The target is a glycerol dehydratase reactivase beta/small subunit family protein from Vallitalea.

Target sequence: MEHRRPEIHVCYSRQNKEYVKDILAGIEEEGLFSYSYETKDCDAITSAYEASESSLLGVGISVVNSHIVLHVSNLKVGEPLLKIDIADRSSFRVFGNNAARYVKGMPFKL

Starting antibody Fv, with heavy (HC) and light (LC) chains each numbered sequentially: VH: QITLKESGPTLVKPTQTLTLTCTVSGFSLTDYLVHWIRQPPGKALEWLGVIDIYGLETYNAAFMSRLTITKDNSKNQVVLTMNNMDPVDTATYYCARALRDDGNLDYWGQGTLVTVSS VL: DIQMTQSPSSLSASVGDRVTITCKASQDIYYHLAWYQQKPGKAPKLLIYDTSNRYTGVPDRFSGSGYGTDFTFTISSLQPEDIATYFCQQSDDFSLTFGQGTKLEIK

Co-folded model of the target and the binder:
Amino acid sequence: MEHRRPEIHVCYSRQNKEYVKDILAGIEEEGLFSYSYETKDCDAITSAYEASESSLLGVGISVVNSHIVLHVSNLKVGEPLLKIDIADRSSFRVFGNNAARYVKGMPFKL
Amino acid sequence: QITLKESGPTLVKPTQTLTLTCTVSGFSLTDYLVHWIRQPPGKALEWLGVIDIYGLETYNAAFMSRLTITKDNSKNQVVLTMNNMDPVDTATYYCARALRDDGNLDYWGQGTLVTVSS
Amino acid sequence: DIQMTQSPSSLSASVGDRVTITCKASQDIYYHLAWYQQKPGKAPKLLIYDTSNRYTGVPDRFSGSGYGTDFTFTISSLQPEDIATYFCQQSDDFSLTFGQGTKLEIK
């Protein structure tokens, strides 16, 4: 499904759906919109890049397998902006904050 | 023709590190994921981990402290390293490929039996 | 991890018989289930993927069905070359898991 609103796109594998809420909340805290969708893709980096290409904001996040990846459409596919492990649950909210902060040109939170 | 072949030692002593190489032919590691699976004698298959197209690894939580998977796309090789081997790790080790958008393992190597014994 | 439980663990049938093997997942895996055939001393071969799709070159007598947690594998008319162990595999979770297998023998 193609979205034409200025949203950060967040794709997730089905078993990771529960982890997406904190990331979406982090984006919302920074005042931006998001759109999430399920993917069957097993490649976290490619999925994040494709999500960034479908986003009018040029920013995509994947939550695939054991990886969470932030990508942007103007980078090389193989060189994502950020990545964390899905076990780092305390970092999910901040990851969402930082995706939005990239769009706004603001410094990342630590 | 599409092939995968495991190579490495067939006998390893307890506490040693196992290194196995999967050499692939007939497809590109930039298009397909490679999984490592093992089968202890007479037992079910156990998934060990996967390396994706861009070299990100995902491991079975039960083994992740002892496993490393790496690859070299130009050499058509995927390497499994497993530290601190124990007799319970005796198994046939397989590499197998999957397309990035499914977990279906359509081509498997012939497997290599690794025995862990003093 | 998602546990895959197969029934029966072994099965003896005659040539021409219809054979049915079941696989139960410990949680909803939708349609993300594959069936494999493994002959002694050989690597597994993919027969069925995504519950019901035959892999290339797999004879029509092999079929699969199910959804969610309960899955069935059927051989419509058993042939002598079908002696093997059969097992299911889920791919709904990245941590792939396999059924313990069903050993099929000819009477």

All structures and binding effects described here are computed predictions, not measurements.

The first candidate, LC D28G + F94I, is predicted to be very harmful. In the starting design, LC Asp28 makes a backbone hydrogen bond with target Arg14, and LC Phe94 rests against target Asn65 and Ser66. The mutant has no reliable pose, perhaps because glycine loosens CDR-L1 or isoleucine covers less surface than the ring.

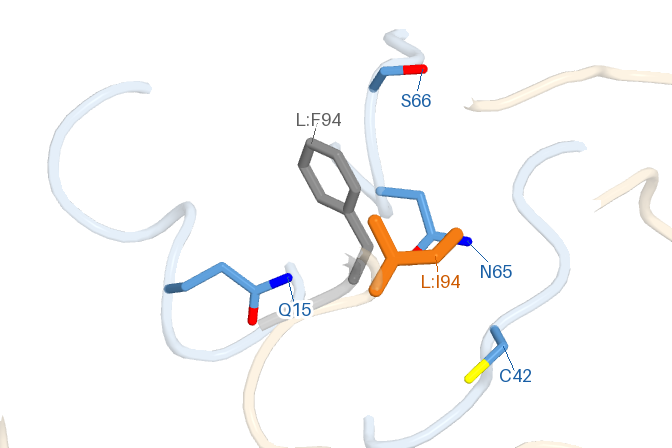
LC F94I overlaid on the starting pose, with the old side chain gray, the new one orange, and target Asn65, Ser66 and their neighbors blue. These views use one predicted model apiece and draw its polar contacts as dashes; the description keeps to bonds found in a majority of the models.

HC Y54F + D101P is expected to hurt badly. HC Tyr54 lies against target Ile45, Val77 and Gly78, while HC Asp101 only grazes the target. No convincing complex emerges, and either the missing hydroxyl or proline's constraint on CDR-H3 could be responsible.

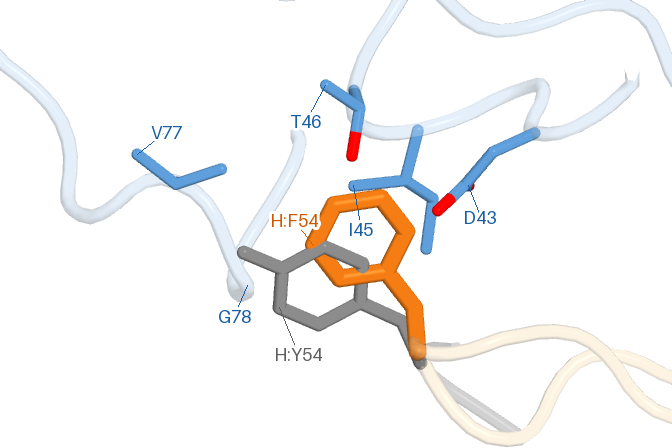
HC Y54F overlaid near target Ile45, Val77 and Gly78.

Next, HC D52R + LC H32E is predicted to be strongly harmful. HC Asp52 sits beside the similarly charged target Asp43, and LC His32 brushes target Lys40, so both new charges look complementary. Yet the pose becomes uncertain; arginine may simply be too bulky here.

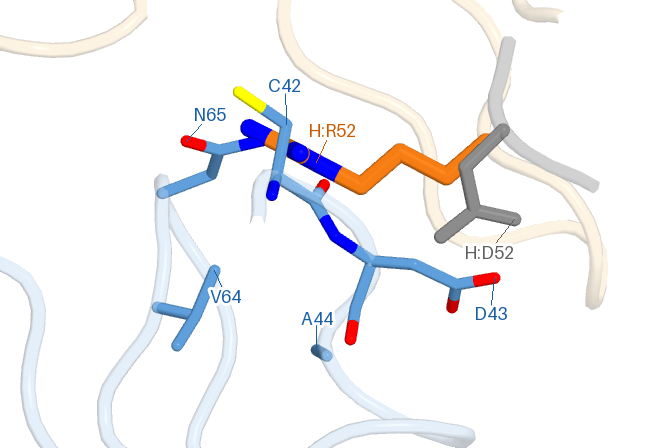
HC D52R overlaid near target Cys42, Asp43 and Asn65.

HC L56Q + LC D93G is expected to hurt severely. HC Leu56 nestles against target Ile45, His67 and Lys83, and LC Asp93 touches target Gln15. The mutant cannot be placed reliably. Polar glutamine may suit the leucine's site poorly, though glycine could also unsettle CDR-L3.

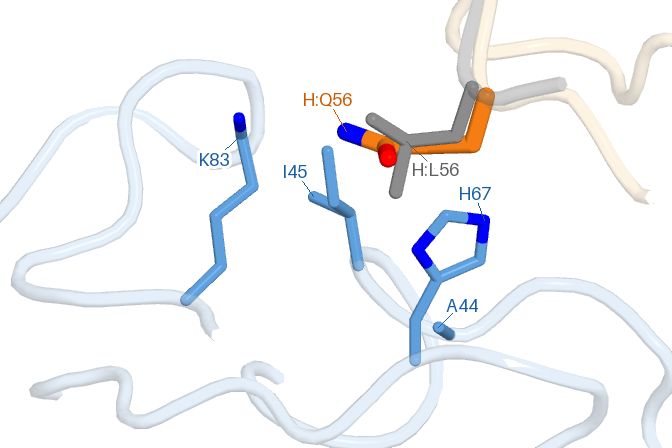
HC L56Q overlaid near target Ile45, His67 and Lys83.

The pairing HC Y54M + LC Y30E is predicted to be very harmful. It removes two aromatic rings, one from the patch around target Ile45 and one from target Arg14. No clear pose remains, suggesting that flexible side chains cannot replace at least one of these flat surfaces.

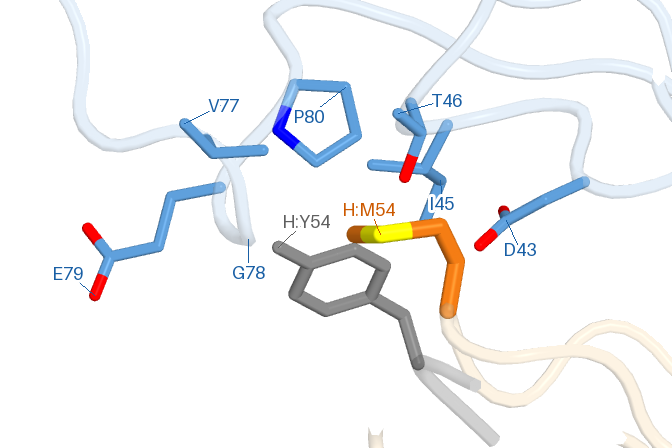
HC Y54M overlaid near target Ile45, Val77 and Gly78.

HC L56Q + D102E is expected to hurt greatly. HC Asp102 only skims target Cys42, and glutamate keeps its charge, yet the complex is again uncertain. Suspicion falls on the recurring HC L56Q, although it is not tested alone.

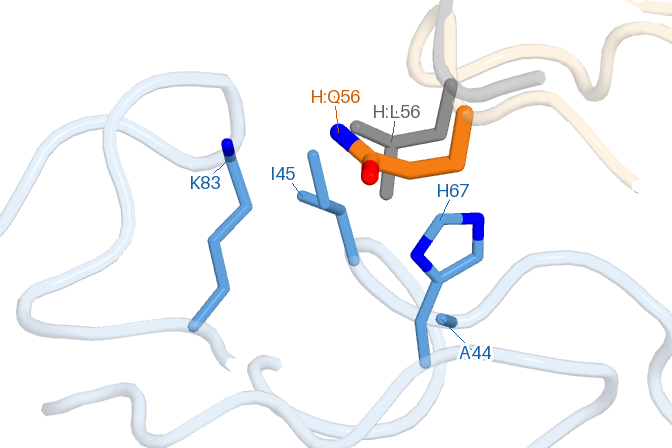
HC L56Q overlaid beside target Ala44, Ile45, His67 and Lys83.

LC H32Y is predicted to be helpful and gives the new working design. Where histidine hardly reaches target Lys40, tyrosine packs against it, plausibly because the longer ring system meets lysine's hydrocarbon stem. Nearby, LC Asp28 gains a salt bridge to target Arg14, and LC Asp92 settles against target Arg14 and Gln15.

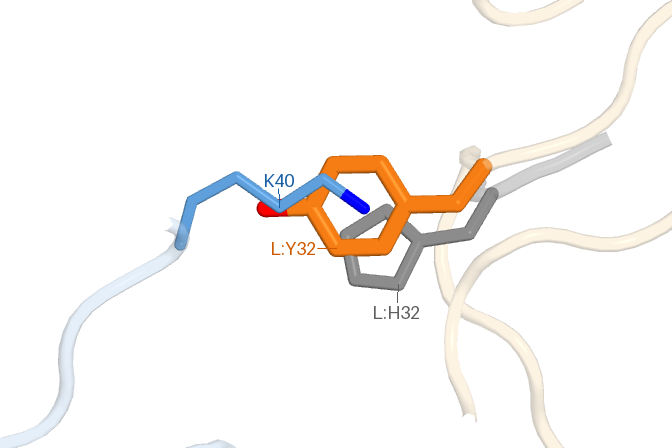
LC H32Y beside target Lys40.

On that background, HC I53L + T58S is expected to help, and both mutations are kept. HC Leu53 packs against target Asp43, which isoleucine only grazes in the preceding design. HC Ser58 retains threonine's hydrogen bond to target Ser66 but loses its packing and its bond to target His67. Leucine's fit may outweigh those losses, but the effects cannot be separated.

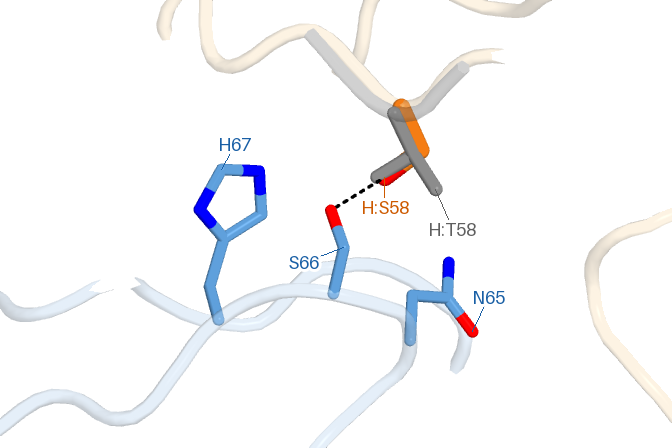
HC T58S beside target Asn65, Ser66 and His67.

LC D50E + D92T is predicted to be highly harmful. LC Asp50, initially paired with target Lys40, has no stable contact by now. LC Asp92, however, forms a salt bridge with target Arg14 and a hydrogen bond with target Gln15. Losing that carboxylate is the likelier reason no dependable pose survives.

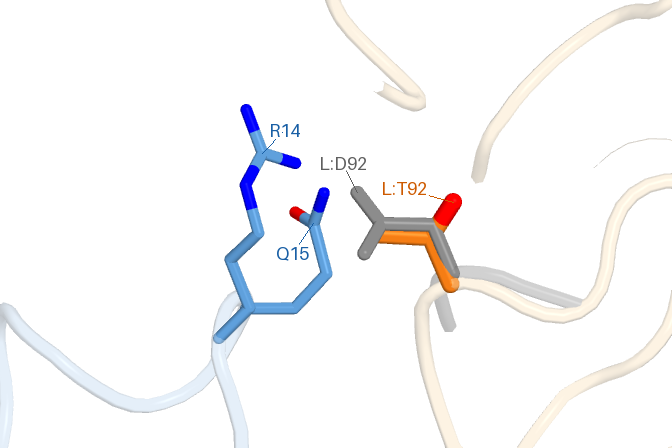
LC D92T overlaid near target Arg14 and Gln15.

HC A98N + LC D50N is expected to help and joins the working design. HC Asn98 just reaches target Cys42, while LC Asn50 still lacks a steady partner, so direct contacts explain little. The benefit may be indirect: HC Ser58 gains hydrogen bonds to target His67 and the Ser66 backbone, and LC Asp28 adds a backbone bond with target Gln15.

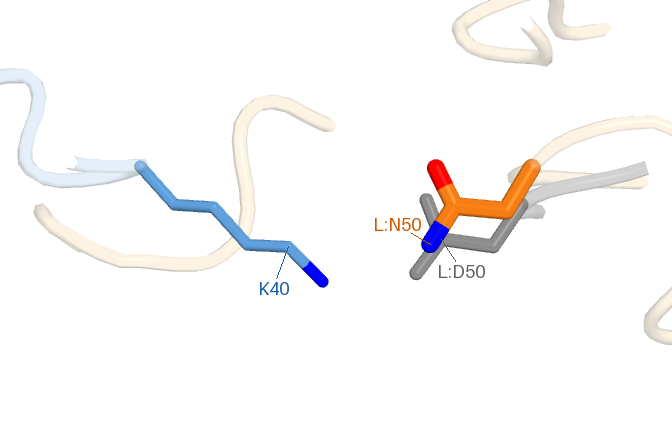
LC D50N near target Lys40.

The candidate HC R100I + LC D92N is predicted to be severely harmful. HC Arg100 forms salt bridges with target Asp41 and Glu50, as LC Asp92 does with target Arg14. Neutral replacements can preserve neither set of charge pairs, which probably explains the unresolved binding mode.

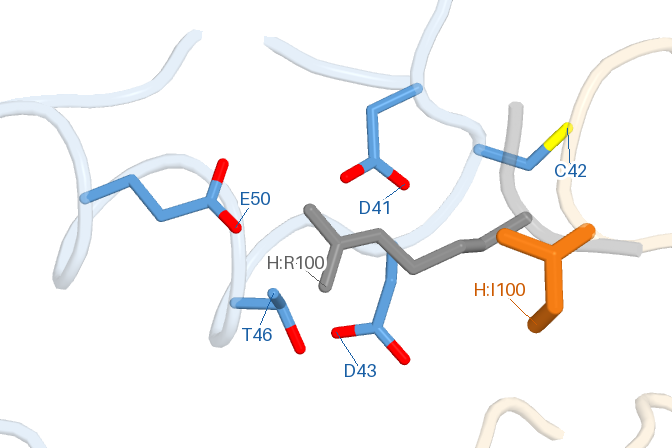
HC R100I among target Asp41, Cys42, Thr46 and Glu50.

HC D52Y + S58K is expected to hurt badly. Tyrosine removes the like-charge pairing with target Asp43, while lysine replaces a compact hydrogen-bonding partner of target Ser66 and His67. No trustworthy pose results, possibly because the larger side chains crowd CDR-H2.

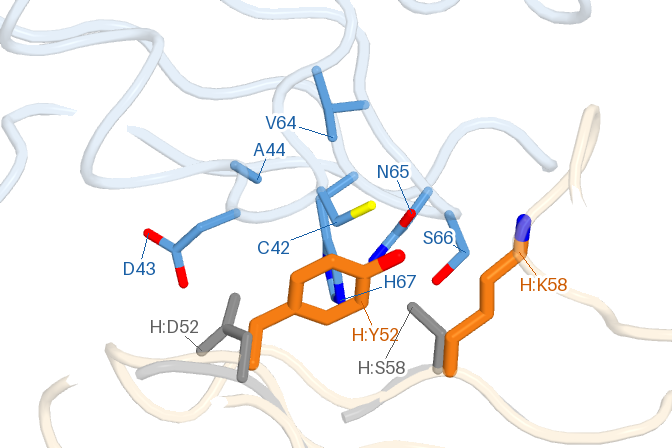
HC D52Y + S58K overlaid near target Asp43, Ser66 and His67.

HC S58Q + LC Y30N is predicted to be very harmful. HC Gln58 trades serine's hydrogen bonds to target Ser66 and His67 for one to Asn65, plus some packing. LC Asn30 still touches target Arg14, but without a ring, and LC Asp28 loses its backbone bond with target Gln15. Either mutation could account for the decline.

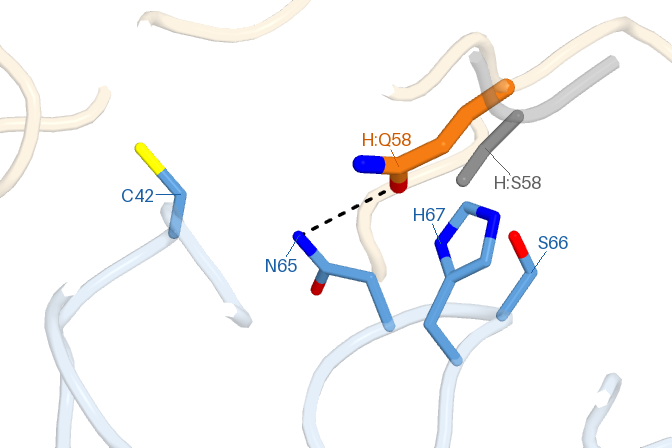
HC S58Q beside target Asn65, Ser66 and His67.

Then HC L99T + LC Q27L is predicted to be helpful and is carried forward. HC Thr99 gains a faint touch on target Cys42, while LC Leu27 gives up glutamine's hydrogen bond to target Gln15. These contacts do not explain the improvement.

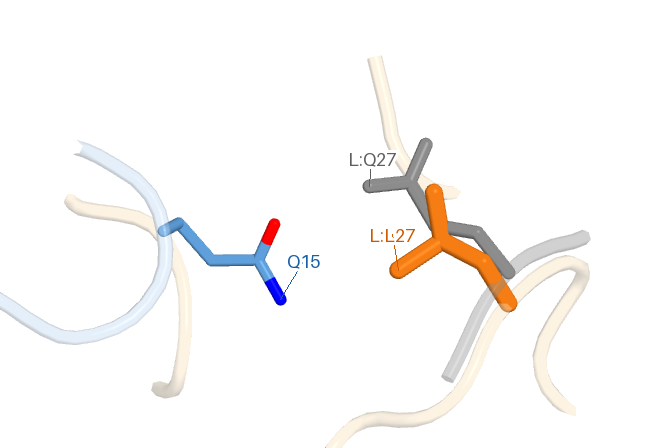
LC Q27L beside target Gln15.

HC L33M + LC Y32D is expected to hurt. HC Met33 extends leucine's packing from target Cys42 to Asp43, and LC Asp32 exchanges ring packing for salt bridges with target Arg14 and Lys40. However, LC Asp28 loses its bonds to target Arg14 and Gln15. The new aspartate may be competing for an arginine that already has partners.

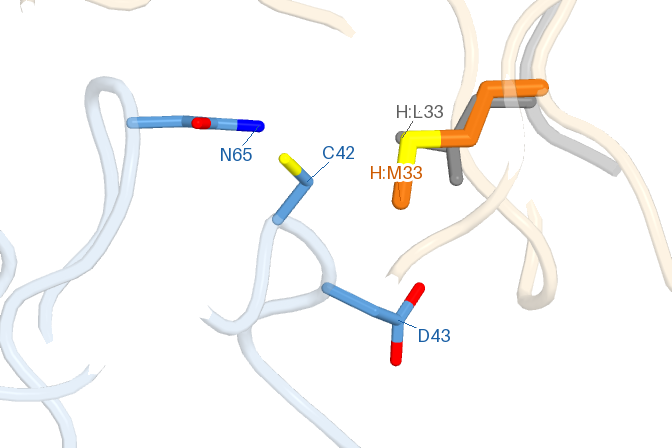
HC L33M beside target Cys42 and Asp43.

HC L53R + S58D is predicted to be harmful. HC Asp58 preserves serine's hydrogen bonds, and HC Arg53 forms a salt bridge with target Asp43 in place of leucine's packing and backbone bond. Packing also disappears at HC Leu33, HC Asp52 and LC Ile2, suggesting that the new charge pair does not repay a looser fit.

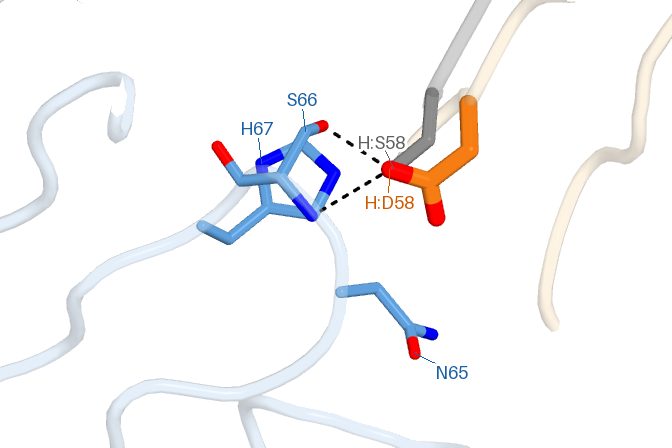
HC S58D beside target Asn65, Ser66 and His67.

The combination HC Y54K + L56I is expected to hurt severely. Both original residues cover target Ile45, and without them the pose is indeterminate. Lysine brings charge to a largely nonpolar patch, and isoleucine branches closer to the backbone than leucine; either could spoil the fit.

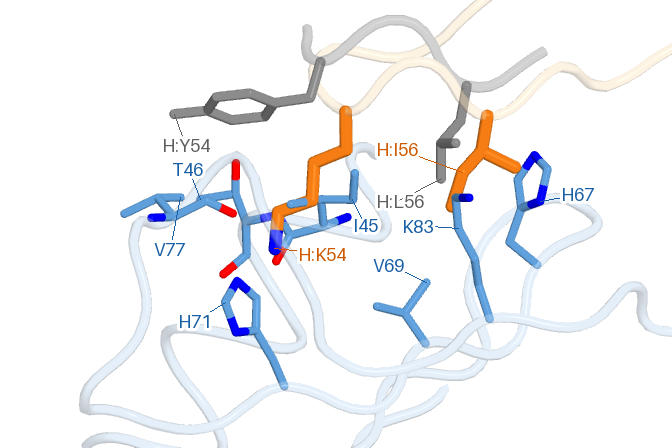
HC Y54K + L56I overlaid near target Ile45, His67, Val77 and Lys83.

HC L56T + LC D92N is predicted to be strongly harmful. Threonine offers less nonpolar surface than leucine to target Ile45, and asparagine lacks aspartate's charge for target Arg14. Both changes may contribute to the absence of a credible pose.

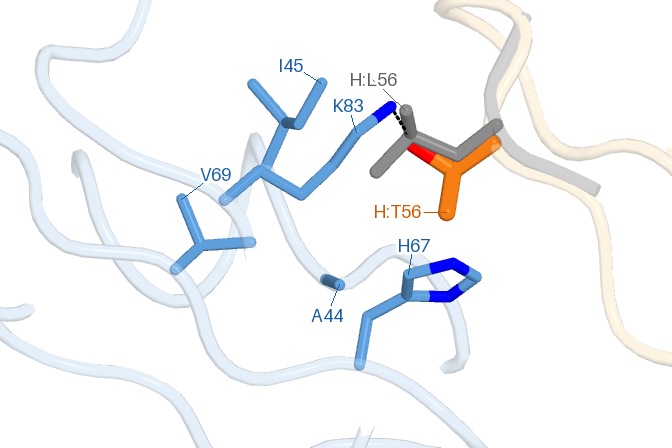
HC L56T beside target Ile45, His67 and Lys83.

The best design overall carries HC I53L + T58S + A98N + L99T and LC Q27L + H32Y + D50N. It has a confidently modelled interface and is predicted to bind far better than the start.

Final sequence: VH: QITLKESGPTLVKPTQTLTLTCTVSGFSLTDYLVHWIRQPPGKALEWLGVIDLYGLESYNAAFMSRLTITKDNSKNQVVLTMNNMDPVDTATYYCARNTRDDGNLDYWGQGTLVTVSS VL: DIQMTQSPSSLSASVGDRVTITCKASLDIYYYLAWYQQKPGKAPKLLIYNTSNRYTGVPDRFSGSGYGTDFTFTISSLQPEDIATYFCQQSDDFSLTFGQGTKLEIK

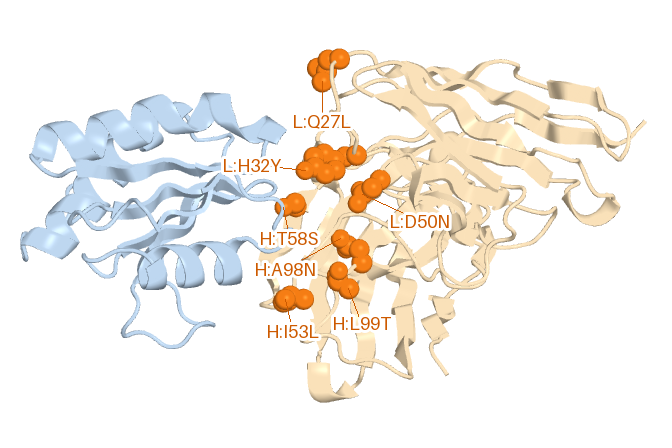
The final complex, with the target pale blue, the binder pale orange and side chains that differ from the start as orange spheres.

The predictions favor a binder that covers the patch around target Ile45 with HC Tyr54 and Leu56, packs HC Leu53 against target Asp43, and offers target Ser66 and His67 a small hydrogen-bonding residue such as HC Ser58. They favor positive HC Arg100 facing target Asp41 and Glu50, and negative LC Asp28 and Asp92 around target Arg14. Aromatic rings complete the surface: LC Tyr30 on target Arg14, LC Phe94 on target Asn65 and Ser66, and LC Tyr32 on target Lys40. Only that last preference rests on an isolated mutation.

The same predictions argue against bulky residues at HC 52 and 58, polar replacements for HC Leu56, removing the contacting rings or paired charges, and adding salt bridges at the expense of existing packing.